# A nanobody against a bacterial fatty acid kinase subunit A-like protein

The target was a bacterial fatty acid kinase subunit A-like middle domain-containing protein, possibly just one domain of it.

Target sequence: MRRYVLEFVLDTHNASLETIRNSLVEFGDCLQISRINQETAGDSESFKIQIQTEEPTAIFDICSEFGRIKSVKINENGG

Starting nanobody, numbered sequentially along the chain: QVQLQESGGGLVQPGGSLRLSCAASGRLSIYFSMGWFRQAPGKGREFVASISQRTGSTDYTDSVKGRFTISRDNAKNTMYLQMNNLKPEDTATYYCARLVRARPVRSVSDALHWGQGTQVTVSS

The two are predicted to dock like this:
């Protein structure tokens, strides 16, 4: 199974850092989540997320329920 | 934004049956689970049953095993709770929830979204 390093931004209204971590930890490792500036309109929070995974589709599917995904970078390990 | 709507509650005599439904709308991941919790007056919400969206694996609190059956219809984005042989202690407001684990889990702290609740009253 190929492994990927994913990096993206997640804008969400209702998911905390802990909630995001708990949902993703089963689908990857080396998970890093940091809050970034709340300069988006409305009350949403933005998180920068980095994770290594063999299931990038699962990561994006999970995060799309939390909110909007943007600034996506995807690299294969060994690339 | 995910929205959850329960239906199917009501008044029923002991020994009766009800089927609760939870219709979900919005962007739904199959990598979450869903569950039913209930709250009697003056008490906290307690776990009743949960089901994995992806696998269909289930879990139940001991007091409902053999009487309640949780199921899902992923095509309709709907979860069900079939409640048979109802007892007065089953009286509560029943809530459906999206749970942020792929496997069935029991904790209120794993809930991301809650429905509005539907009342189940079991009395003579």
């Amino acid at each position: 199974m190929r492994r990927y390093v994913l990096e993206f931004v997640l804008d969400t209204h209702n998911a905390s850092l802990e909630t995001i971590r708990n949902s993703l930890v089963e689908f990857g490792d080396c998970l890093q989540i940091s809050r970034i500036n709340q300069e988006t309109a409305g009350d949403s929070e933005s998180f920068k997320i980095q994770i290594q995974t063999e299931e990038p589709t699962a990561i994006f599917d999970i995060c799309s329920e939390f909110g909007r995904i943007k600034s996506v970078k995807i690299n294969e390990n060994g690339g | 934004q995910v929205q959850l709507q329960e239906s199917g509650g009501g008044l029923v005599q002991p020994g009766g049956s009800l089927r609760l439904s939870c219709a979900a709308s919005g962007r739904l991941s199959i990598y979450f689970s869903m569950g039913w919790f209930r709250q009697a007056p003056g008490k906290g919400r307690e776990f009743v049953a949960s089901i994995s969206q992806r696998t269909g694996s289930t879990d139940y609190t001991d007091s409902v095993k053999g009487r309640f059956t949780i199921s899902r219809d992923n095509a309709k984005n709907t979860m069900y709770l079939q409640m048979n042989n109802l007892k007065p202690e089953d009286t509560a407001t029943y809530y459906c929830a999206r749970l942020v684990r792929a496997r069935p889990v029991r904790s209120v702290s794993d809930a991301l979204h809650w429905g509005q609740g539907t009342q189940v009253t079991v009395s003579s």

All structures and binding outcomes here came from computation, and none was measured.

## CDR1 and CDR3 contacts

The first variant put tyrosine in place of Phe32, a CDR1 residue that lay against the target's Ile62, Glu65 and Phe66. The model said the interface was about as strong as in the template, the best design so far, which was kept. Tyr32 held no steady contact, but the binder's Val100 gained target Asn22 and Ser23, and the Arg103 backbone bonded to target Glu26, perhaps offsetting this and other losses.

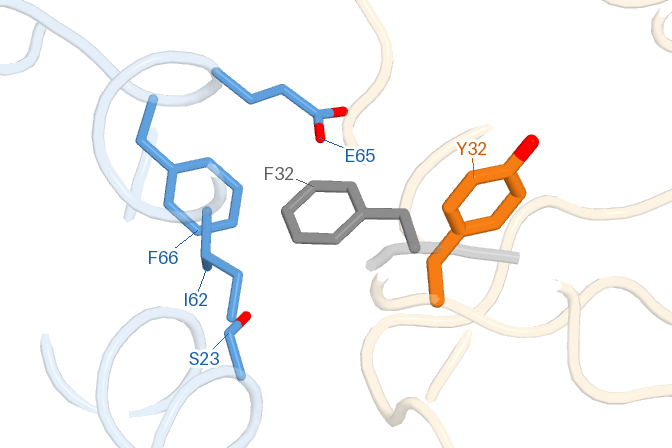
Tyrosine in place of Phe32 near target Ile62, Glu65 and Phe66, with the old side chain gray, the new one orange and target residues blue. Each close-up shows one of several predicted models, with close polar atoms joined by dashes; a bond that most other predictions lack is treated as absent in the text.

Next came aspartate in place of Ser29 in CDR1, with leucine in place of Ala102 in CDR3. The serine had hydrogen-bonded to target Asp61 and, through its backbone, to Glu65, while the alanine touched target Phe27. By the model's reckoning, this was a weaker binder. It could not be placed reliably. Repulsion from the acidic residues or crowding by leucine might have been responsible.

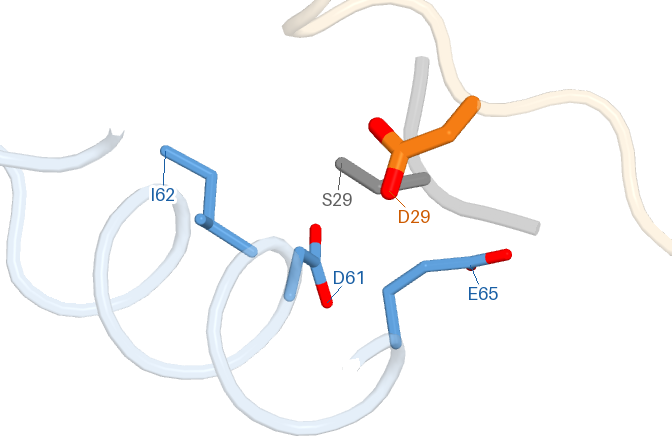
Aspartate in place of Ser29, with target Asp61, Ile62 and Glu65.

Leu112 in CDR3 rested against target Asn14 and Phe66. With asparagine in its place, the nanobody was expected to bind much as before. Asn112 only grazed Phe66, suggesting that the leucine's hydrophobic contact contributed little.

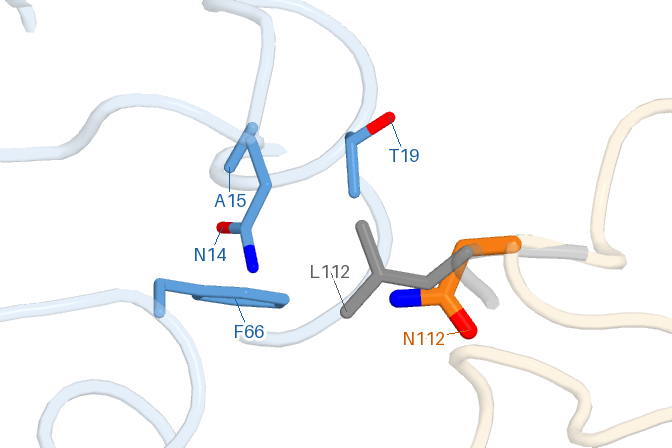
Asparagine in place of Leu112, with target Asn14, Ala15, Thr19 and Phe66.

Alanine then went in place of Arg103, a CDR3 residue that just brushed target Glu26. Predicted affinity was similar, and the template stayed. Ala103 made no lasting contact, so the long, charged side chain seemed dispensable in this design.

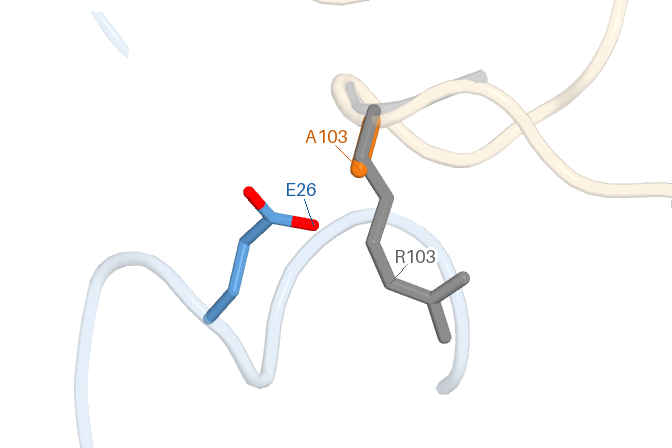
Alanine in place of Arg103, with target Glu26.

## Position 31 of CDR1

The binder's Tyr31 lay against Phe27, in a target loop, and the helical residues Ala58, Asp61 and Ile62. With valine in its place, the model said the interface weakened. No dependable binding geometry emerged. Valine is hydrophobic, but was probably too short to cover this patch.

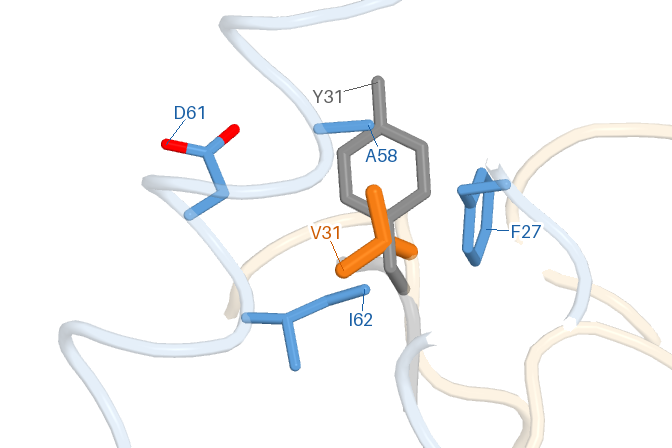
Valine in place of Tyr31, with target Phe27, Ala58, Asp61 and Ile62.

Another variant had arginine in place of Tyr31, facing the same patch. The model reckoned it a far weaker binder and could not settle on a complex. Although arginine could in principle pair with Asp61, its flexible, charged side chain presumably suited the nonpolar neighbors poorly.

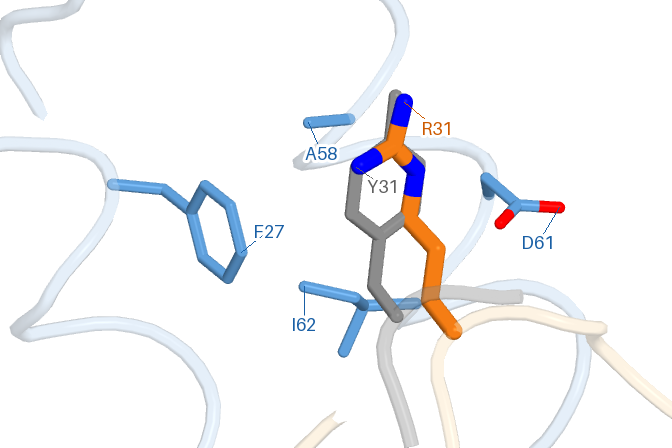
Arginine in place of Tyr31, with target Phe27, Ala58, Asp61 and Ile62.

With proline in place of the same tyrosine, the nanobody was expected to bind much worse. Its position on the target was again uncertain. Proline removed the broad aromatic face and may also have distorted the CDR1 backbone.

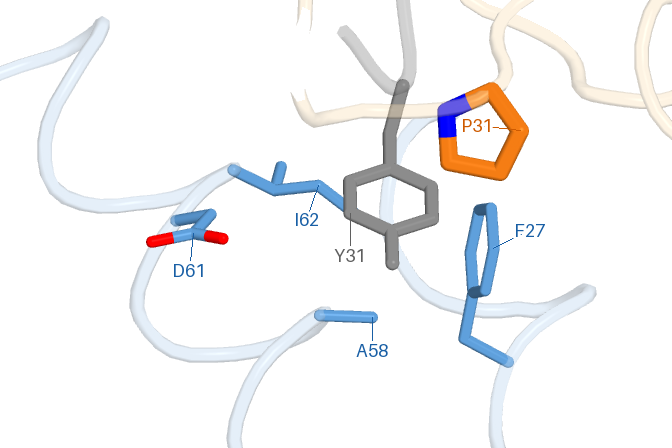
Proline in place of Tyr31, with target Phe27, Ala58, Asp61 and Ile62.

Phenylalanine in place of Tyr31 offered this patch the ring without its hydroxyl. Predicted affinity was similar, and the template retained tyrosine. Phe31 kept the same partners, while the binder's Arg103 settled against target Glu26. The series pointed to the aromatic ring as the feature that mattered.

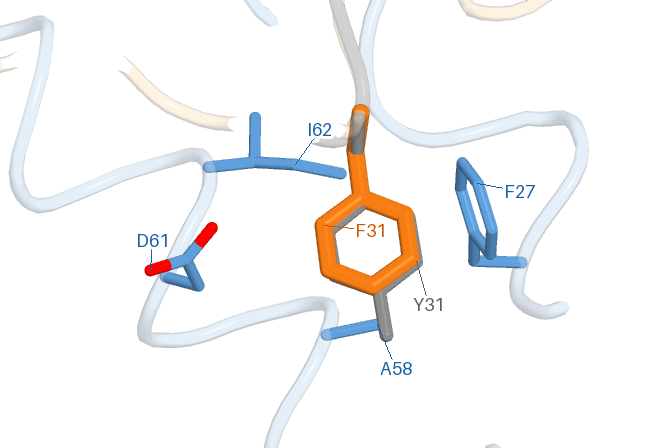
Phenylalanine in place of Tyr31, with target Phe27, Ala58, Asp61 and Ile62.

## The base of CDR3 and neighboring CDR1

Aspartate went in place of Arg98, which formed a salt bridge from CDR3 to target Glu65. The model said the interface held at about the same strength, so the template was unchanged. Asp98 had no steady partner on the target, but Arg54 in CDR2 came to touch target Phe27. The bridge was apparently not essential here.

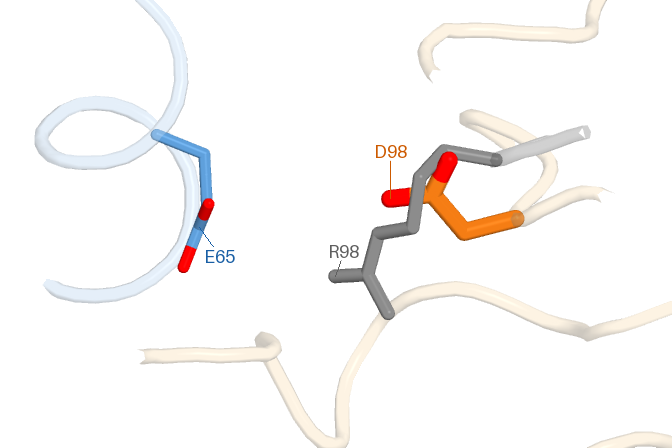
Aspartate in place of Arg98, with target Glu65.

The next variant combined threonine in place of Tyr31 with isoleucine in place of Leu112, altering the residues that met the target's Phe27 patch and its Asn14 and Phe66, respectively. By the model's reckoning, it bound more weakly. No reliable complex was found. Losing the ring would fit the earlier results, though isoleucine's share could not be separated.

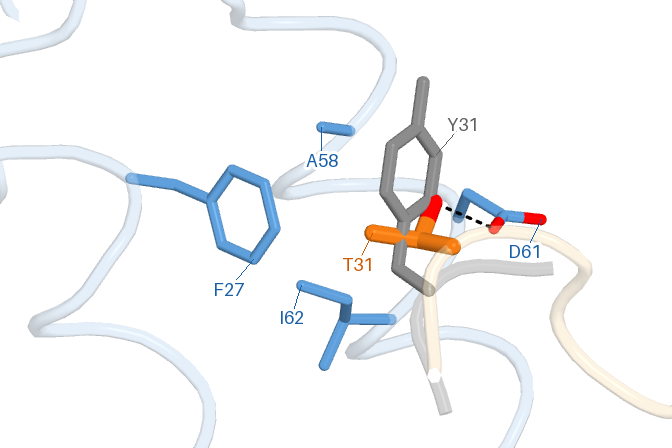
Threonine in place of Tyr31, with target Phe27, Ala58, Asp61 and Ile62.

## CDR2 and the margins of the interface

Ser52 in CDR2 had no steady contact with the target. With alanine in its place, the nanobody was expected to bind better, and this variant became the template. Ala52 also stayed clear of the target, while the binder's Leu112 gained a contact with target Ala15. An indirect effect on loop conformation was possible, but the contacts did not really explain the gain.

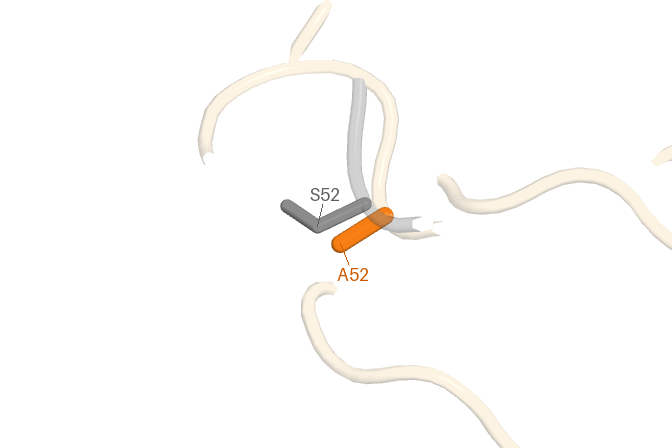
Alanine in place of Ser52, with no target residue close enough to be drawn.

On that template, threonine went in place of both Leu28 in CDR1, which grazed target Glu65, and Val105 in CDR3, which had no regular partner. Predicted affinity was higher, and both substitutions were carried forward with Ala52.

Neither threonine engaged the target steadily. Instead, the binder's Arg27 gained a hydrogen bond to target Ser64, and Val100 and Arg101 made new contacts with target Asn22. Its Val2 and Ser29 let go of Glu65, and Ser29 sat less snugly against Asp61. The loops may have settled more favorably, but neither substitution could be credited alone.

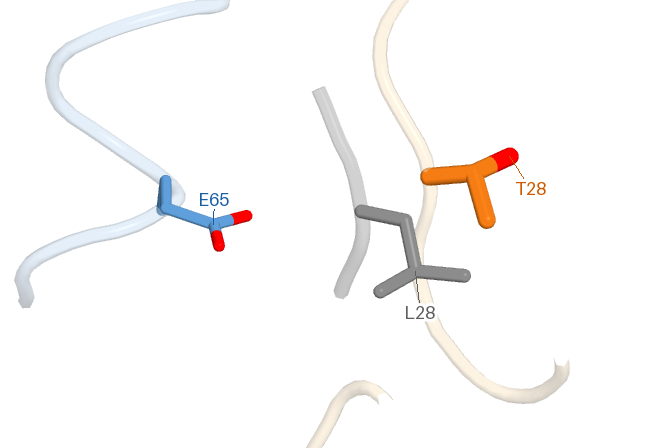
Threonine in place of Leu28, with target Glu65.

Alanine was then tried in place of Ser57, another CDR2 residue without a steady target contact. The model said the interface was about as strong as the new template's, and the serine stayed. Ala57 made no contact either, consistent with a position outside the binding surface.

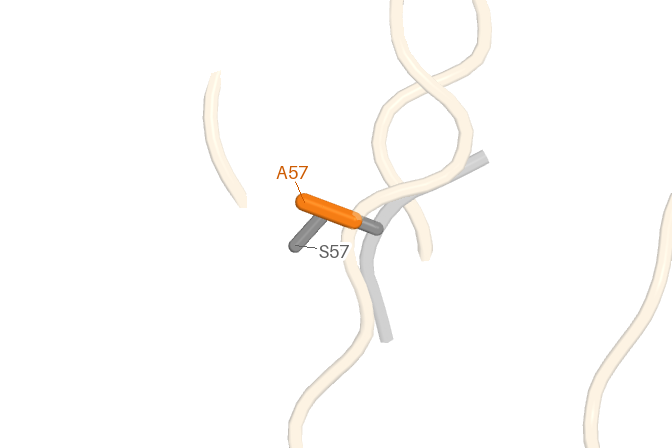
Alanine in place of Ser57, with no target residue close enough to be drawn.

## Arginines in CDR1 and CDR3

One variant paired histidine in place of Arg27 with arginine in place of Tyr31. Arg27 had formed a salt bridge with target Asp61 and hydrogen bonds to that residue's backbone and to Ser64, while Tyr31 still covered its patch. The model reckoned this a far weaker binder and could not place it with confidence. Arg31 alone had already been very damaging in the starting design, so the cost of histidine remained unknown.

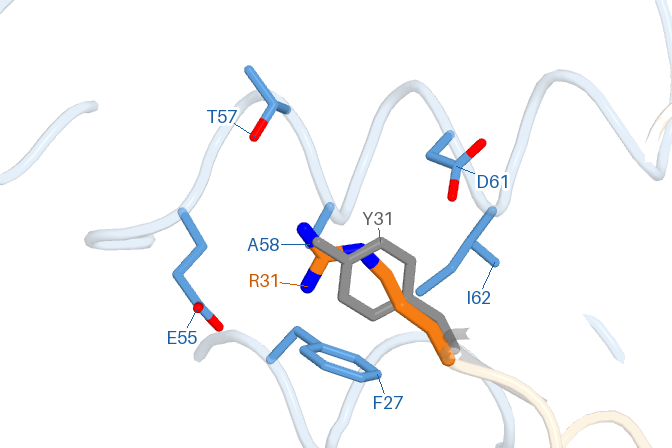
Arginine in place of Tyr31, with target Phe27, Glu55, Ala58, Asp61 and Ile62 among the residues drawn.

Arg98 still formed its salt bridge with target Glu65. With isoleucine in its place, the nanobody was expected to bind much worse. Ile98 made no steady contact, although the binder's Ser29 regained Glu65 and Val100 touched target Phe66. Since aspartate had been tolerated, losing the bridge was not a sufficient explanation. A branched hydrophobic residue may have disturbed the base of CDR3, or this template may have depended more on the bridge.

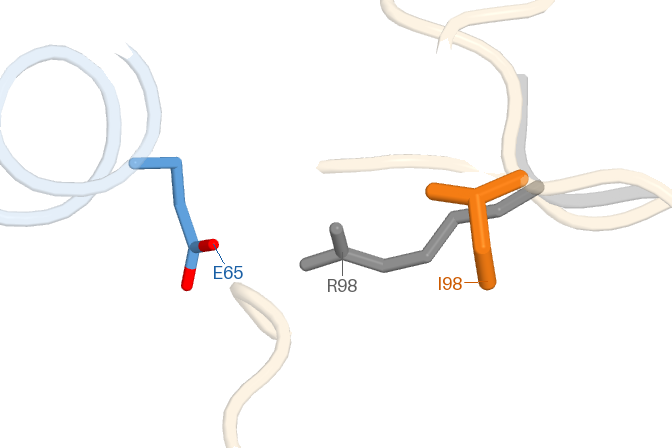
Isoleucine in place of Arg98, with target Glu65.

Tyrosine went in place of Arg103, which in this template lay against target Glu26 and hydrogen-bonded to it through the backbone. Predicted affinity was far lower. Tyr103 only skimmed Glu26, and the binder's Val100 lost target Asn22, while Val2 and Ser29 recovered their starting contacts. Alanine had been tolerated earlier, so perhaps the bulky ring displaced CDR3, or the Glu26 contact had become more important.

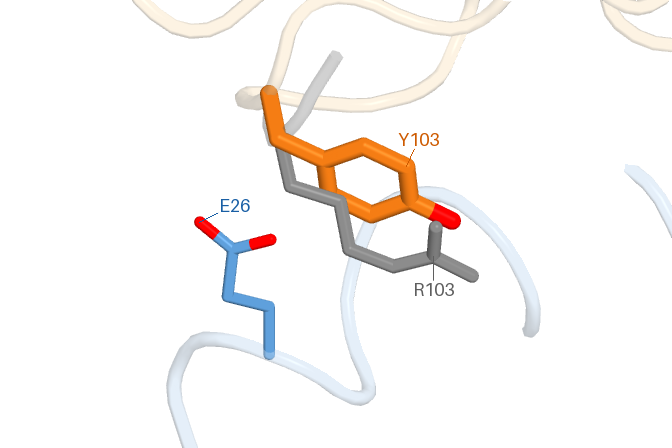
Tyrosine in place of Arg103, with target Glu26.

## The assembled complex

The best design carried threonine in place of Leu28, alanine in place of Ser52 and threonine in place of Val105. It was predicted to bind far better than the starting nanobody, with moderate confidence in the modelled interface.

Final sequence: QVQLQESGGGLVQPGGSLRLSCAASGRTSIYFSMGWFRQAPGKGREFVASIAQRTGSTDYTDSVKGRFTISRDNAKNTMYLQMNNLKPEDTATYYCARLVRARPTRSVSDALHWGQGTQVTVSS

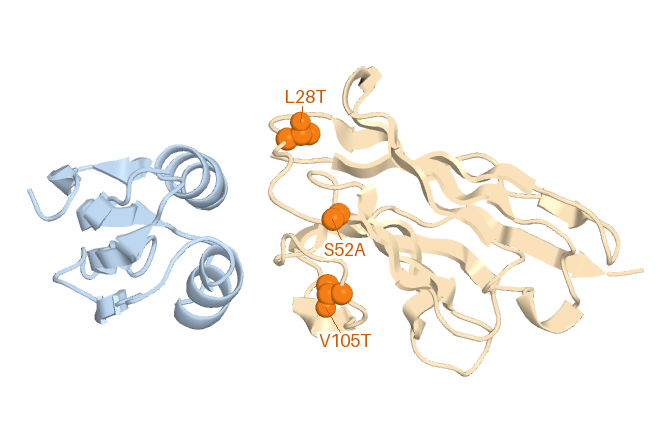
The whole final complex, with the target pale blue, the binder pale orange and the side chains that differ from the start shown as orange spheres.

## What this target wants

Above all, the predictions favored an aromatic ring, tyrosine or phenylalanine, at binder position 31, against target Phe27, Ala58, Asp61 and Ile62. Beside it, Phe32 covered target Ile62, Glu65 and Phe66, though tyrosine was tolerated. In CDR3, the compact, nonpolar Val100 met target Thr19, Asn22 and Ser23, Ala102 met Phe27, and Arg101 hydrogen-bonded to Asn22.

The target's acidic residues were matched by binder arginines: Arg27 with Asp61, Arg54 with Glu55, Arg98 with Glu65 and Arg103 with Glu26. Ser29 added a hydrogen bond to Asp61. These contacts were not all shown to be necessary, since the starting design tolerated aspartate at 98, alanine at 103 and asparagine at 112.

The predictions argued against valine, arginine or proline at 31, isoleucine at 98, tyrosine at 103, and Asp29 combined with Leu102. They favored preserving the contacting residues and adding Ala52 and the Thr28 and Thr105 pair, small side chains that appeared to help without steadily touching the target.